Designing a minibinder against a PTS EIIB protein

The target is a PTS EIIB type-2 domain-containing protein from Eubacteriales, possibly a single domain of it: MLKVNTVCINGMGSSLILKMTVEKAFKELGIDAQVTHMDAGQFKGRHLPDVCITTPSLARTIGEQEGMILITTKNFTDVKAIKEKIREALNIEEQ

The starting design is a 92-residue minibinder: SNPSDRDIERFLRVLARRMRRFIRRMGLEINMTFIETLTVDKVRELMRHLGNASLEQVLRSITRTVFQNHMNEELERELRKFVREVMREAGQ

The predicted pose of the binder on its target:
Amino acid sequence: MLKVNTVCINGMGSSLILKMTVEKAFKELGIDAQVTHMDAGQFKGRHLPDVCITTPSLARTIGEQEGMILITTKNFTDVKAIKEKIREALNIEEQ
Amino acid sequence: SNPSDRDIERFLRVLARRMRRFIRRMGLEINMTFIETLTVDKVRELMRHLGNASLEQVLRSITRTVFQNHMNEELERELRKFVREVMREAGQ
């Protein structure tokens, strides 16, 4: 089971919406994932996940971390786009 | 007051239909999968997360997130009209 964090700026429910979209994406890919949504402050105080999905701007703040896959997305509701990003990052080929 | 499951189901049907028309009218390429797969349970989760928010407040959160990369003054005005129309029809 992959441990996945979605990280965005807190407010307006967007972090929870991103979590819902990411859960859908992993489910459609057939990957067992535990997705936890949080803001950047909560992320810095925790153990690193296997995968972090965040915005391009927050990715620059979080930076590359050894043992963690970092994925960026600008669209929090596009399941198809997020699936493609996950495939690419995890090196998964699908027809 | 707290909406019933039936109230939320009607809200979701109205939202999906009107959102598809709105996206088409505005000439936007936006994937409807998120909207079409929302459930009563997910709506209640959003309501709790937003501090026991109303359905209208949830709708505003959804629209700002869905259209986050297309936002301008014209779209913002059109989205305010969209929110009013969804809430009016869902309340019928």
């Amino acid at each position: 089971m992959l441990k996945v964090n979605t990280v965005c700026i807190n407010g307006m429910g967007s972090s929870l919406i991103l979590k819902m979209t990411v859960e859908k994406a992993f489910k459609e890919l057939g990957i067992d994932a535990q997705v936890t949504h949080m803001d950047a402050g909560q992320f810095k105080g925790r153990h690193l996940p296997d995968v972090c999905i965040t915005t391009p701007s927050l990715a620059r703040t979080i930076g590359e971390q050894e043992g963690m896959i970092l994925i960026t997305t600008k669209n929090f509701t596009d399941v198809k786009a997020i699936k493609e990003k996950i495939r690419e990052a995890l090196n998964i080929e699908e027809q | 007051s707290n909406p019933s499951d039936r109230d939320i189901e009607r809200f979701l049907r109205v939202l999906a239909r009107r959102m598809r028309r709105f996206i088409r009218r505005m000439g936007l390429e936006i994937n409807m999968t998120f909207i079409e797969t929302l459930t009563v349970d997910k709506v209640r989760e959003l309501m709790r997360h937003l501090g026991n928010a109303s359905l209208e407040q949830v709708l505003r959160s959804i629209t700002r997130t869905v259209f986050q990369n297309h936002m301008n003054e014209e779209l913002e005005r059109e989205l305010r009209k969209f929110v009013r129309e969804v809430m009016r029809e869902a309340g019928q």

The site centres on a target helix displaying hydrophobic Leu16, Ile17 and Met20 alongside charged Lys19, Glu23 and Lys24. Neighbouring parts of the target contribute Met12 and the stretch from Lys74 to Lys80. The binder meets this surface with helices 2, 3 and 4 and adjoining loops.

All structures and binding effects here are predicted by computer, not measured. Each variant mutates the baseline, meaning the best design so far, and is compared with it. Mutated residues always belong to the binder.

1. Q: What do Ile62Val/Arg64Glu do in helix 4, where Ile62 grazes target Ile17 and Arg64 rests on target Met12? A: The score is about the same, and the starting design stays. Val62 still grazes Ile17, while Glu64 has no lasting contact. A hydrogen bond to the Met12 backbone passes from binder Ser61 to binder His49, so losses and gains may cancel.

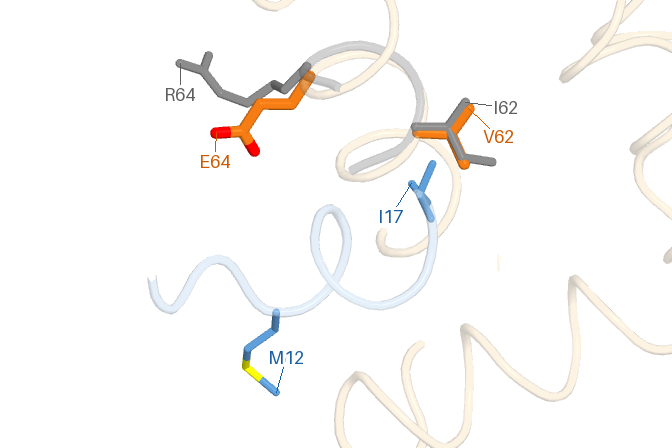
Ile62Val/Arg64Glu near target Met12 and Ile17, with old side chains gray, new ones orange and target residues blue. These views use one predicted model apiece and draw its polar contacts as dashes; only those that persist from model to model count as bonds in the text.

2. Q: Two loop residues change in Asn31Asp/Gln68Met. Asn31 brushes target Asp78 and Lys80, and Gln68 hydrogen-bonds to the target Phe76 backbone. What follows? A: The variant is superior by the score and becomes the baseline. Asp31 lies against Asp78 despite their like charges and accepts backbone hydrogen bonds from target Val79 and Lys80. Met68 lays its nonpolar side chain against Phe76. Either could explain the gain.

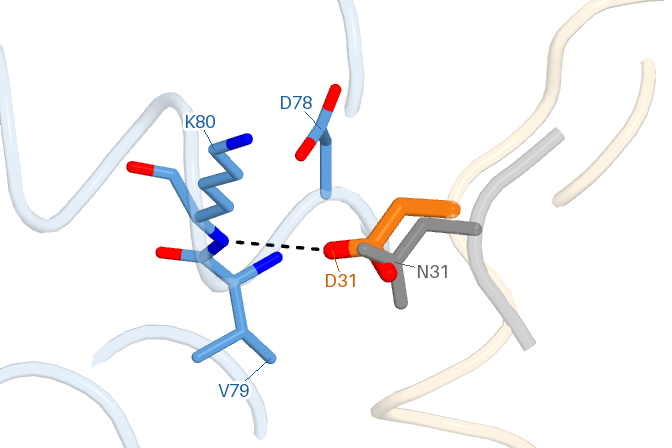
Asn31Asp beside target Asp78, Val79 and Lys80.

3. Q: How about Phe34Tyr/Thr65Ile? Phe34 in helix 2 nestles against target Ile17, Met20 and Thr77, and Thr65 in helix 4 meets target Ile17 and Phe76. A: By the score, this is far inferior. No reliable binding arrangement emerges. Burying a tyrosine hydroxyl or losing the threonine hydroxyl might be costly, but the effects cannot be separated.

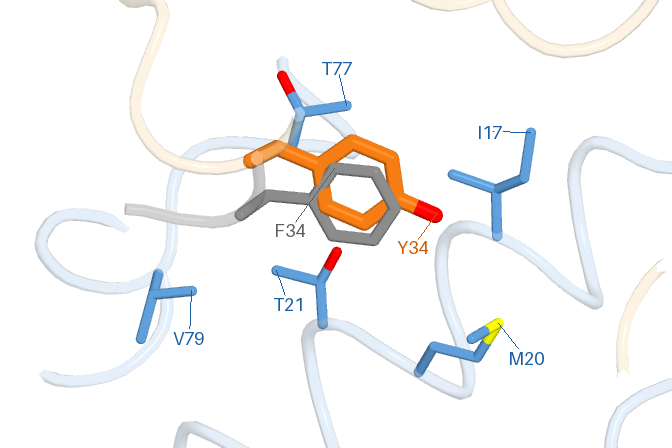
Phe34Tyr with target Ile17, Met20 and Thr77.

4. Q: Thr37 in helix 2 touches target Lys24, and Leu46 in helix 3 covers target Leu16, Ile17 and Met20. What comes of Thr37Gln/Leu46Ile? A: It is inferior by the score. Gln37 adds a hydrogen bond to Lys24, but Ile46, which branches closer to the backbone, loses Ile17. The cost could lie in that gap or in accommodating the longer glutamine.

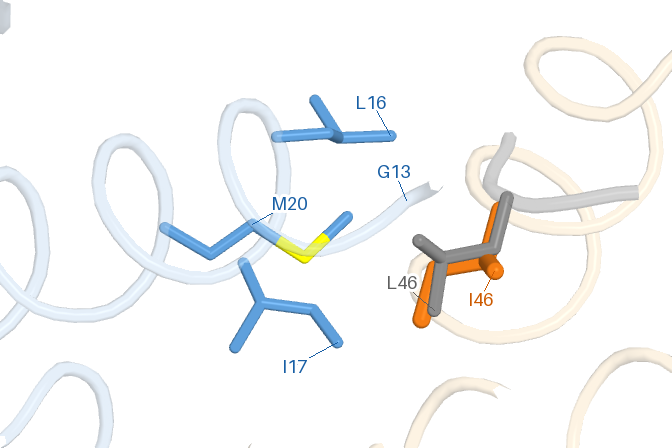
Leu46Ile facing target Leu16, Ile17 and Met20.

5. Q: What if the same leucine changes in Val14Ile/Leu46Ile, alongside a helix 1 valine with no regular target contact? A: The score is essentially unchanged, and neither mutation is kept. Ile14 stays off the target, and Ile46 again loses target Ile17. That loss seems tolerable, which points to Thr37Gln as the likelier problem in variant 4.

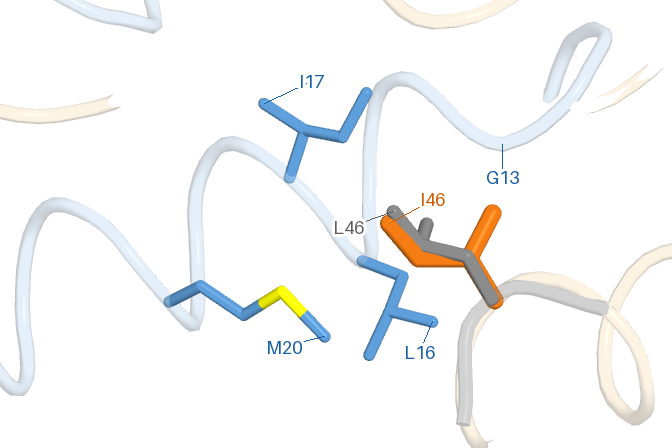
Leu46Ile among target Gly13, Leu16, Ile17 and Met20.

6. Q: How does Lys42Tyr/Ile62Val fare? Lys42 in helix 3 lies on target Met20 and forms a salt bridge with target Glu23, while Ile62 skims target Ile17. A: It roughly ties with the baseline, which stays. Tyr42 keeps Met20, hydrogen-bonds to Glu23 and reaches target Lys24, as Val62 still skims Ile17. Binder Phe34 and Thr37 also gain contacts with Lys24, perhaps offsetting the lost salt bridge.

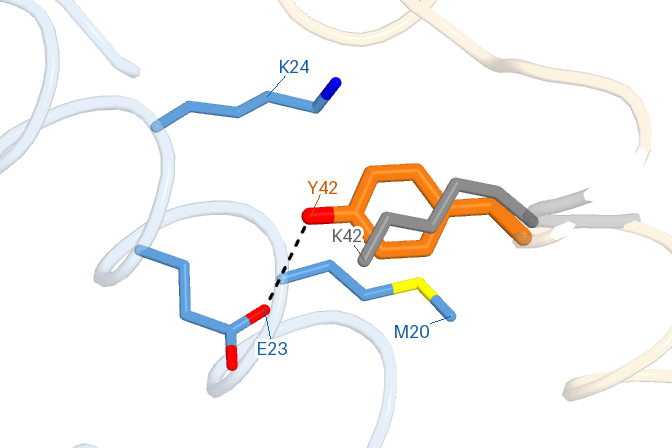
Lys42Tyr beside target Met20, Glu23 and Lys24.

7. Q: Phe34Tyr/Ile62Leu alters the ring on target Ile17, Met20 and Thr77, plus a glancing contact with Ile17. What is the result? A: A design far inferior by the score, with no dependable placement on the target. Phe34Tyr is shared with variant 3, suggesting that its hydroxyl suits this largely nonpolar patch poorly.

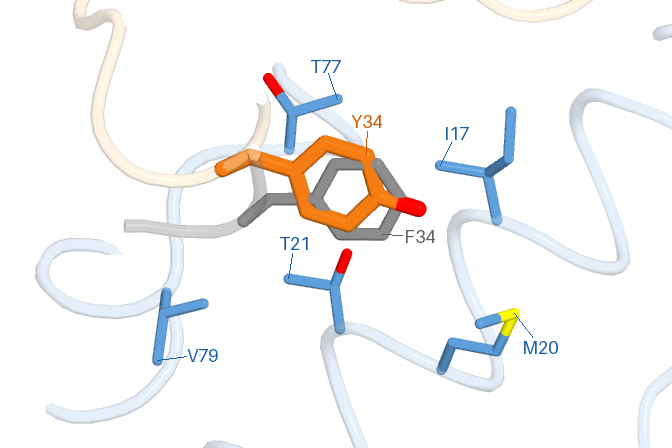
Phe34Tyr among target Ile17, Met20, Thr21 and Thr77.

8. Q: What happens when Lys42Leu/Glu45Val removes two charges from helix 3? Lys42 contacts target Met20 and Glu23, and Glu45 lies across target Leu16 and Met20. A: The pair proves far inferior by the score. Both new side chains touch only Met20. Extra hydrophobicity apparently cannot replace the reach and charge of the originals.

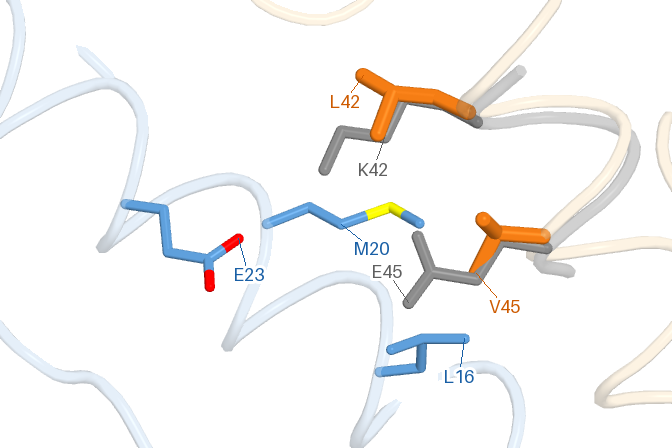
Lys42Leu/Glu45Val with target Leu16, Met20 and Glu23.

9. Q: And Thr33Leu/Glu45Ser, given that Thr33 in helix 2 meets target Val79 and Glu45 spans target Leu16 and Met20? A: This is far inferior by the score. Leu33 keeps Val79 and adds target Lys24, but Ser45 hardly reaches its partners, and binder Lys42 loses its salt bridge to target Glu23. As in variant 8, shortening residue 45 is a plausible cause.

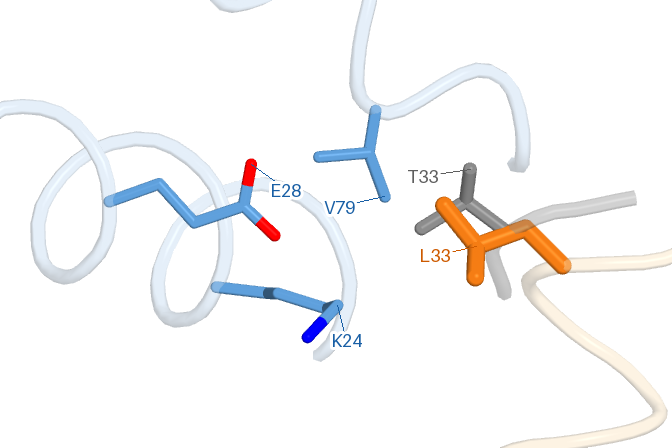
Thr33Leu near target Lys24, Glu28 and Val79.

10. Q: Ile62 lightly touches target Ile17, and loop residue Asn69 hydrogen-bonds to the target Lys74 backbone. Where does Ile62Ser/Asn69Val land? A: Far inferior by the score, with the complex left uncertain. Valine's side chain cannot hydrogen-bond, and small, polar serine may loosen the binder's own packing, so either could be responsible.

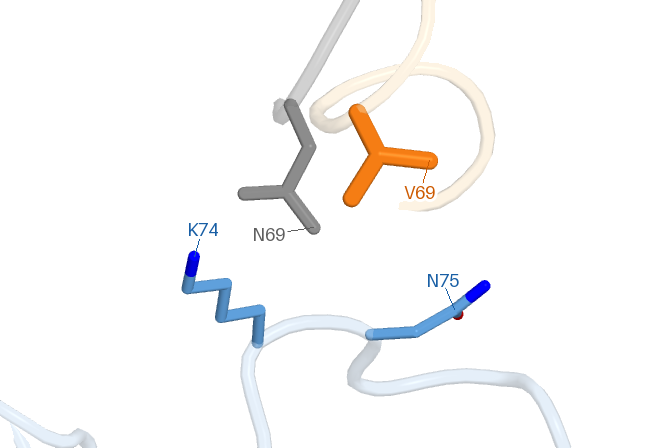
Asn69Val beside target Lys74 and Asn75.

11. Q: What do the tyrosines of Leu46Tyr/Met68Tyr do, replacing a leucine on target Leu16, Ile17 and Met20 and a methionine on target Phe76? A: They leave the design far inferior by the score. It has no convincing docked position. A bulky ring with a polar tip may fit badly at either site.

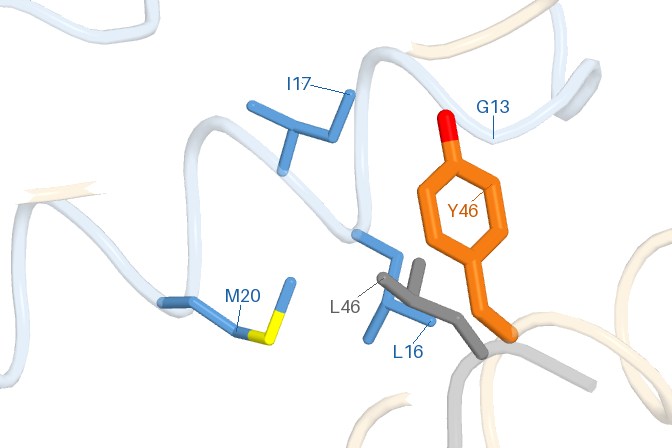
Leu46Tyr facing target Leu16, Ile17 and Met20.

12. Q: Val66 in helix 4 sits against target Thr77, and Met68 against target Phe76. How does Val66Tyr/Met68Val compare? A: The score marks it as inferior. Tyr66 retains Thr77, but Val68 leaves Phe76 and only brushes target Lys74. Valine is probably too short for that ring, though the bulk of Tyr66 may also matter.

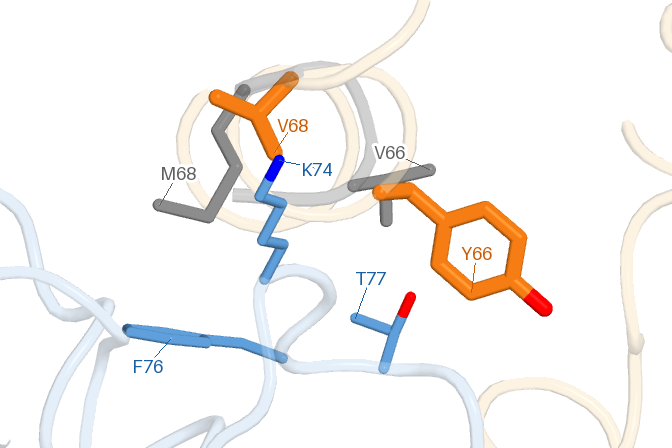
Val66Tyr/Met68Val with target Lys74, Phe76 and Thr77.

13. Q: What about Asp31Tyr/Phe34Tyr? Asp31 bonds to the backbone of target Val79 and Lys80, while Phe34 contacts target Ile17, Met20 and Thr77. A: It is far inferior by the score and cannot be placed reliably. Every variant containing Phe34Tyr behaves this way, which implicates that mutation, although it never appears alone.

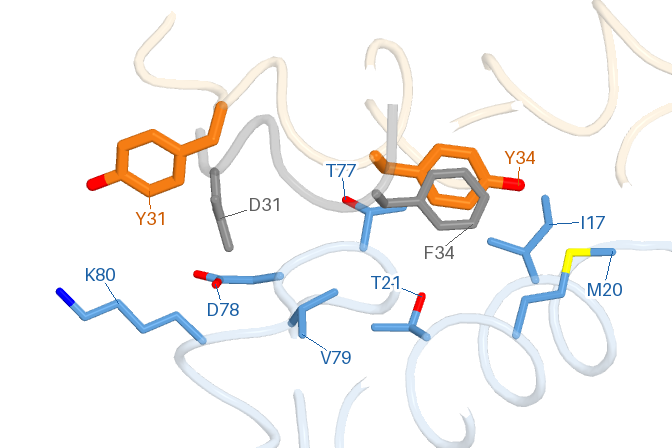
Asp31Tyr/Phe34Tyr near target Ile17, Met20 and Thr77 through Lys80.

14. Q: Leu28Ile/Lys42Glu changes a loop residue with no stable target contact and reverses the charge that sits on target Met20 and pairs with target Glu23. What is the effect? A: The variant is far superior by the score and becomes the baseline. Ile28 remains off the target. Glu42 keeps Met20 and forms a salt bridge with target Lys24, despite the nearby negative Glu23. Binder Phe34 now touches Lys24, and binder Thr37 hydrogen-bonds to it. Variant 6 gains those latter contacts without benefit, so the new salt bridge is a likelier explanation, though Ile28 may help internally.

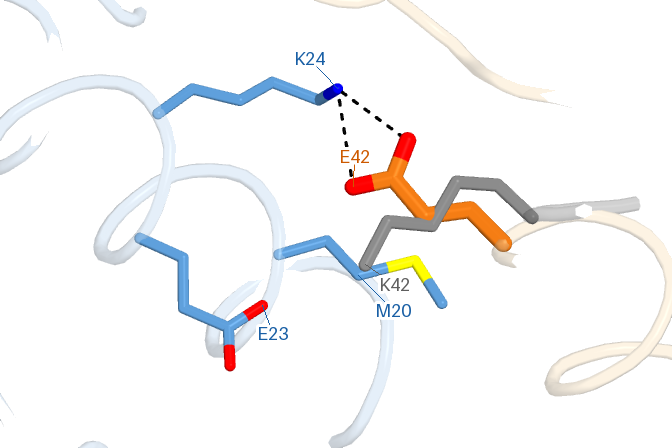
Lys42Glu beside target Met20, Glu23 and Lys24.

15. Q: Asp31 holds the backbone of target Val79 and Lys80, and Ser61 in helix 4 skims target Met12, Gly13, Ser14 and Ile17. What does Asp31Asn/Ser61Ala change? A: Little by the score, so the baseline stands. Asn31 rests on target Asp78 without those hydrogen bonds, and Ala61 grazes Ile17. At Met12, binder His49 gains a backbone bond while binder Leu50 loses contact. The Asp31 bonds look dispensable here, hinting that Met68 matters more in variant 2.

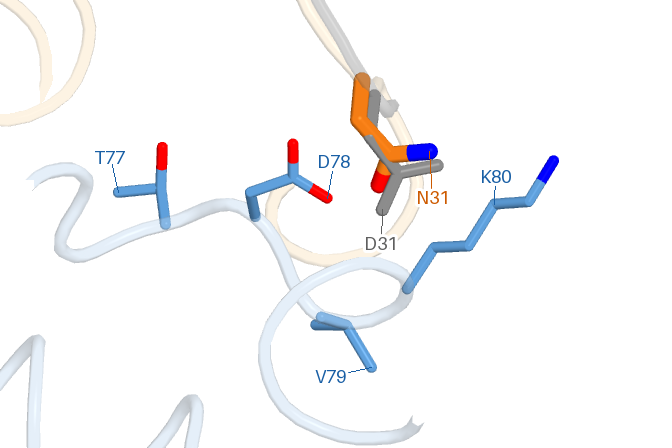
Asp31Asn beside target Asp78, Val79 and Lys80.

16. Q: How does Glu42Leu/Val66Phe do, when Glu42 engages target Met20 and Lys24 and Val66 touches target Thr77? A: It comes out far inferior by the score. Leu42 keeps only Met20, and Phe66 stays on Thr77. Binder Asp31 loses its backbone bonds, and binder Thr33 leaves target Val79. The missing salt bridge, a shift forced by the larger ring, or both may be to blame.

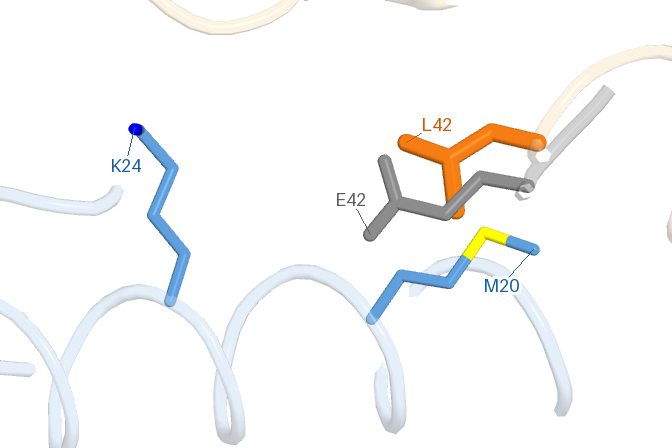
Glu42Leu with target Met20 and Lys24.

17. Q: In helix 3, Leu46 covers target Leu16, Ile17 and Met20, and His49 also leans on Leu16. What does Leu46Ile/His49Glu bring? A: A comparable score, and the baseline is retained. Ile46 again gives up Ile17, while Glu49 preserves the Leu16 contact, which apparently does not require a ring.

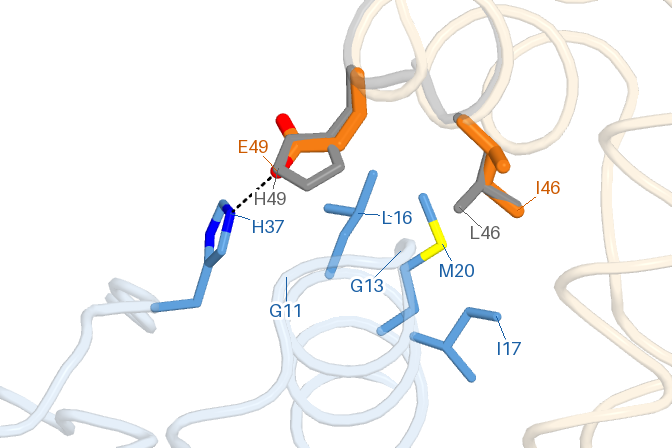
Leu46Ile/His49Glu near target Leu16, Ile17, Met20 and His37.

18. Q: What results from Leu38Asp/Leu46Trp? Loop residue Leu38 just reaches target Lys24, and Leu46 sits on target Leu16, Ile17 and Met20. A: By the score it is far inferior, and no trustworthy complex is predicted. Tryptophan may overfill the space, echoing tyrosine in variant 11, although the charge of Asp38 could also disturb the binder.

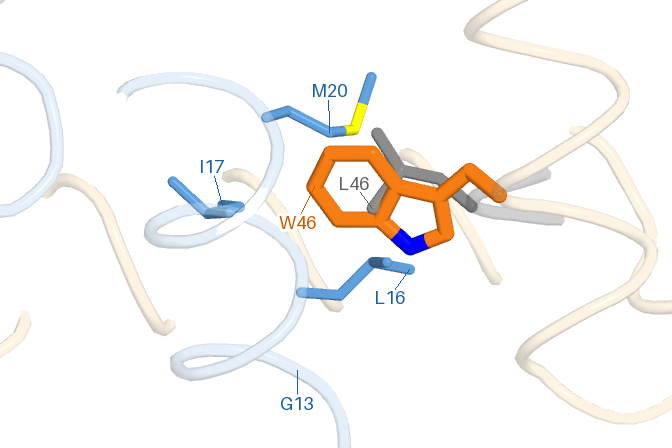
Leu46Trp facing target Leu16, Ile17 and Met20.

19. Q: Thr33 contacts target Val79, and Ile62 is at the fringe of target Ile17. How does Thr33Val/Ile62Trp perform? A: It is far inferior by the score. Val33 adds target Lys80, Trp62 presses on Ile17, and binder Phe34 picks up target Met20. These added contacts do not explain the result; crowding around the tryptophan is one possibility.

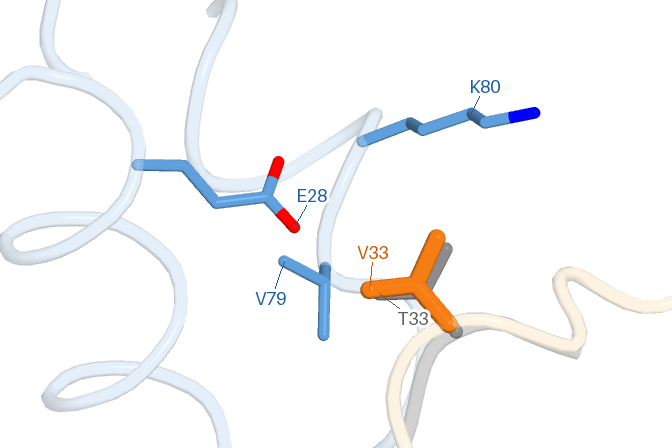
Thr33Val near target Glu28, Val79 and Lys80.

The best design is variant 14, carrying Leu28Ile/Asn31Asp/Lys42Glu/Gln68Met. It is far superior to the start by the score, and its interface is predicted with confidence.

Its sequence is: SNPSDRDIERFLRVLARRMRRFIRRMGIEIDMTFIETLTVDEVRELMRHLGNASLEQVLRSITRTVFMNHMNEELERELRKFVREVMREAGQ

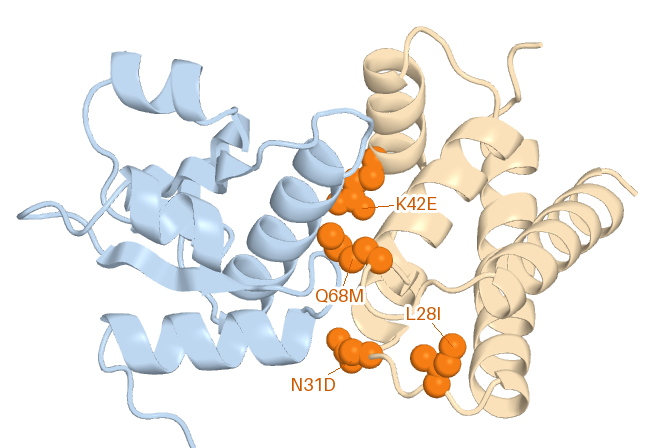
The final complex, with the target pale blue, the binder pale orange and side chains that differ from the start as orange spheres.

What does this target want from a binder? The predictions favor a closely fitted hydrophobic centre: Phe34 against target Ile17, Thr21, Lys24 and Thr77, and leucine, or isoleucine, at binder position 46 over target Leu16 and Met20. Beside it they favor long acidic side chains that cover nonpolar surface and reach a lysine, with binder Glu42 pairing with target Lys24 and binder Glu45 with target Lys19. Binder Thr37 adds hydrogen bonds to Lys24.

Along the neighbouring loop, the favored binder places Thr65 and Met68 on target Phe76, Val66 on target Thr77, and Asn69 at the target Lys74 backbone. Binder position 31 appears to accept aspartate or asparagine.

The predictions disfavor tyrosine at binder position 34, large rings at 46 and 66, leucine at 42, and short side chains at 45 and 68. Position 62 looks safest as isoleucine or valine, and 33 and 37 as threonine. Because the mutations come in pairs, each of these preferences remains an inference.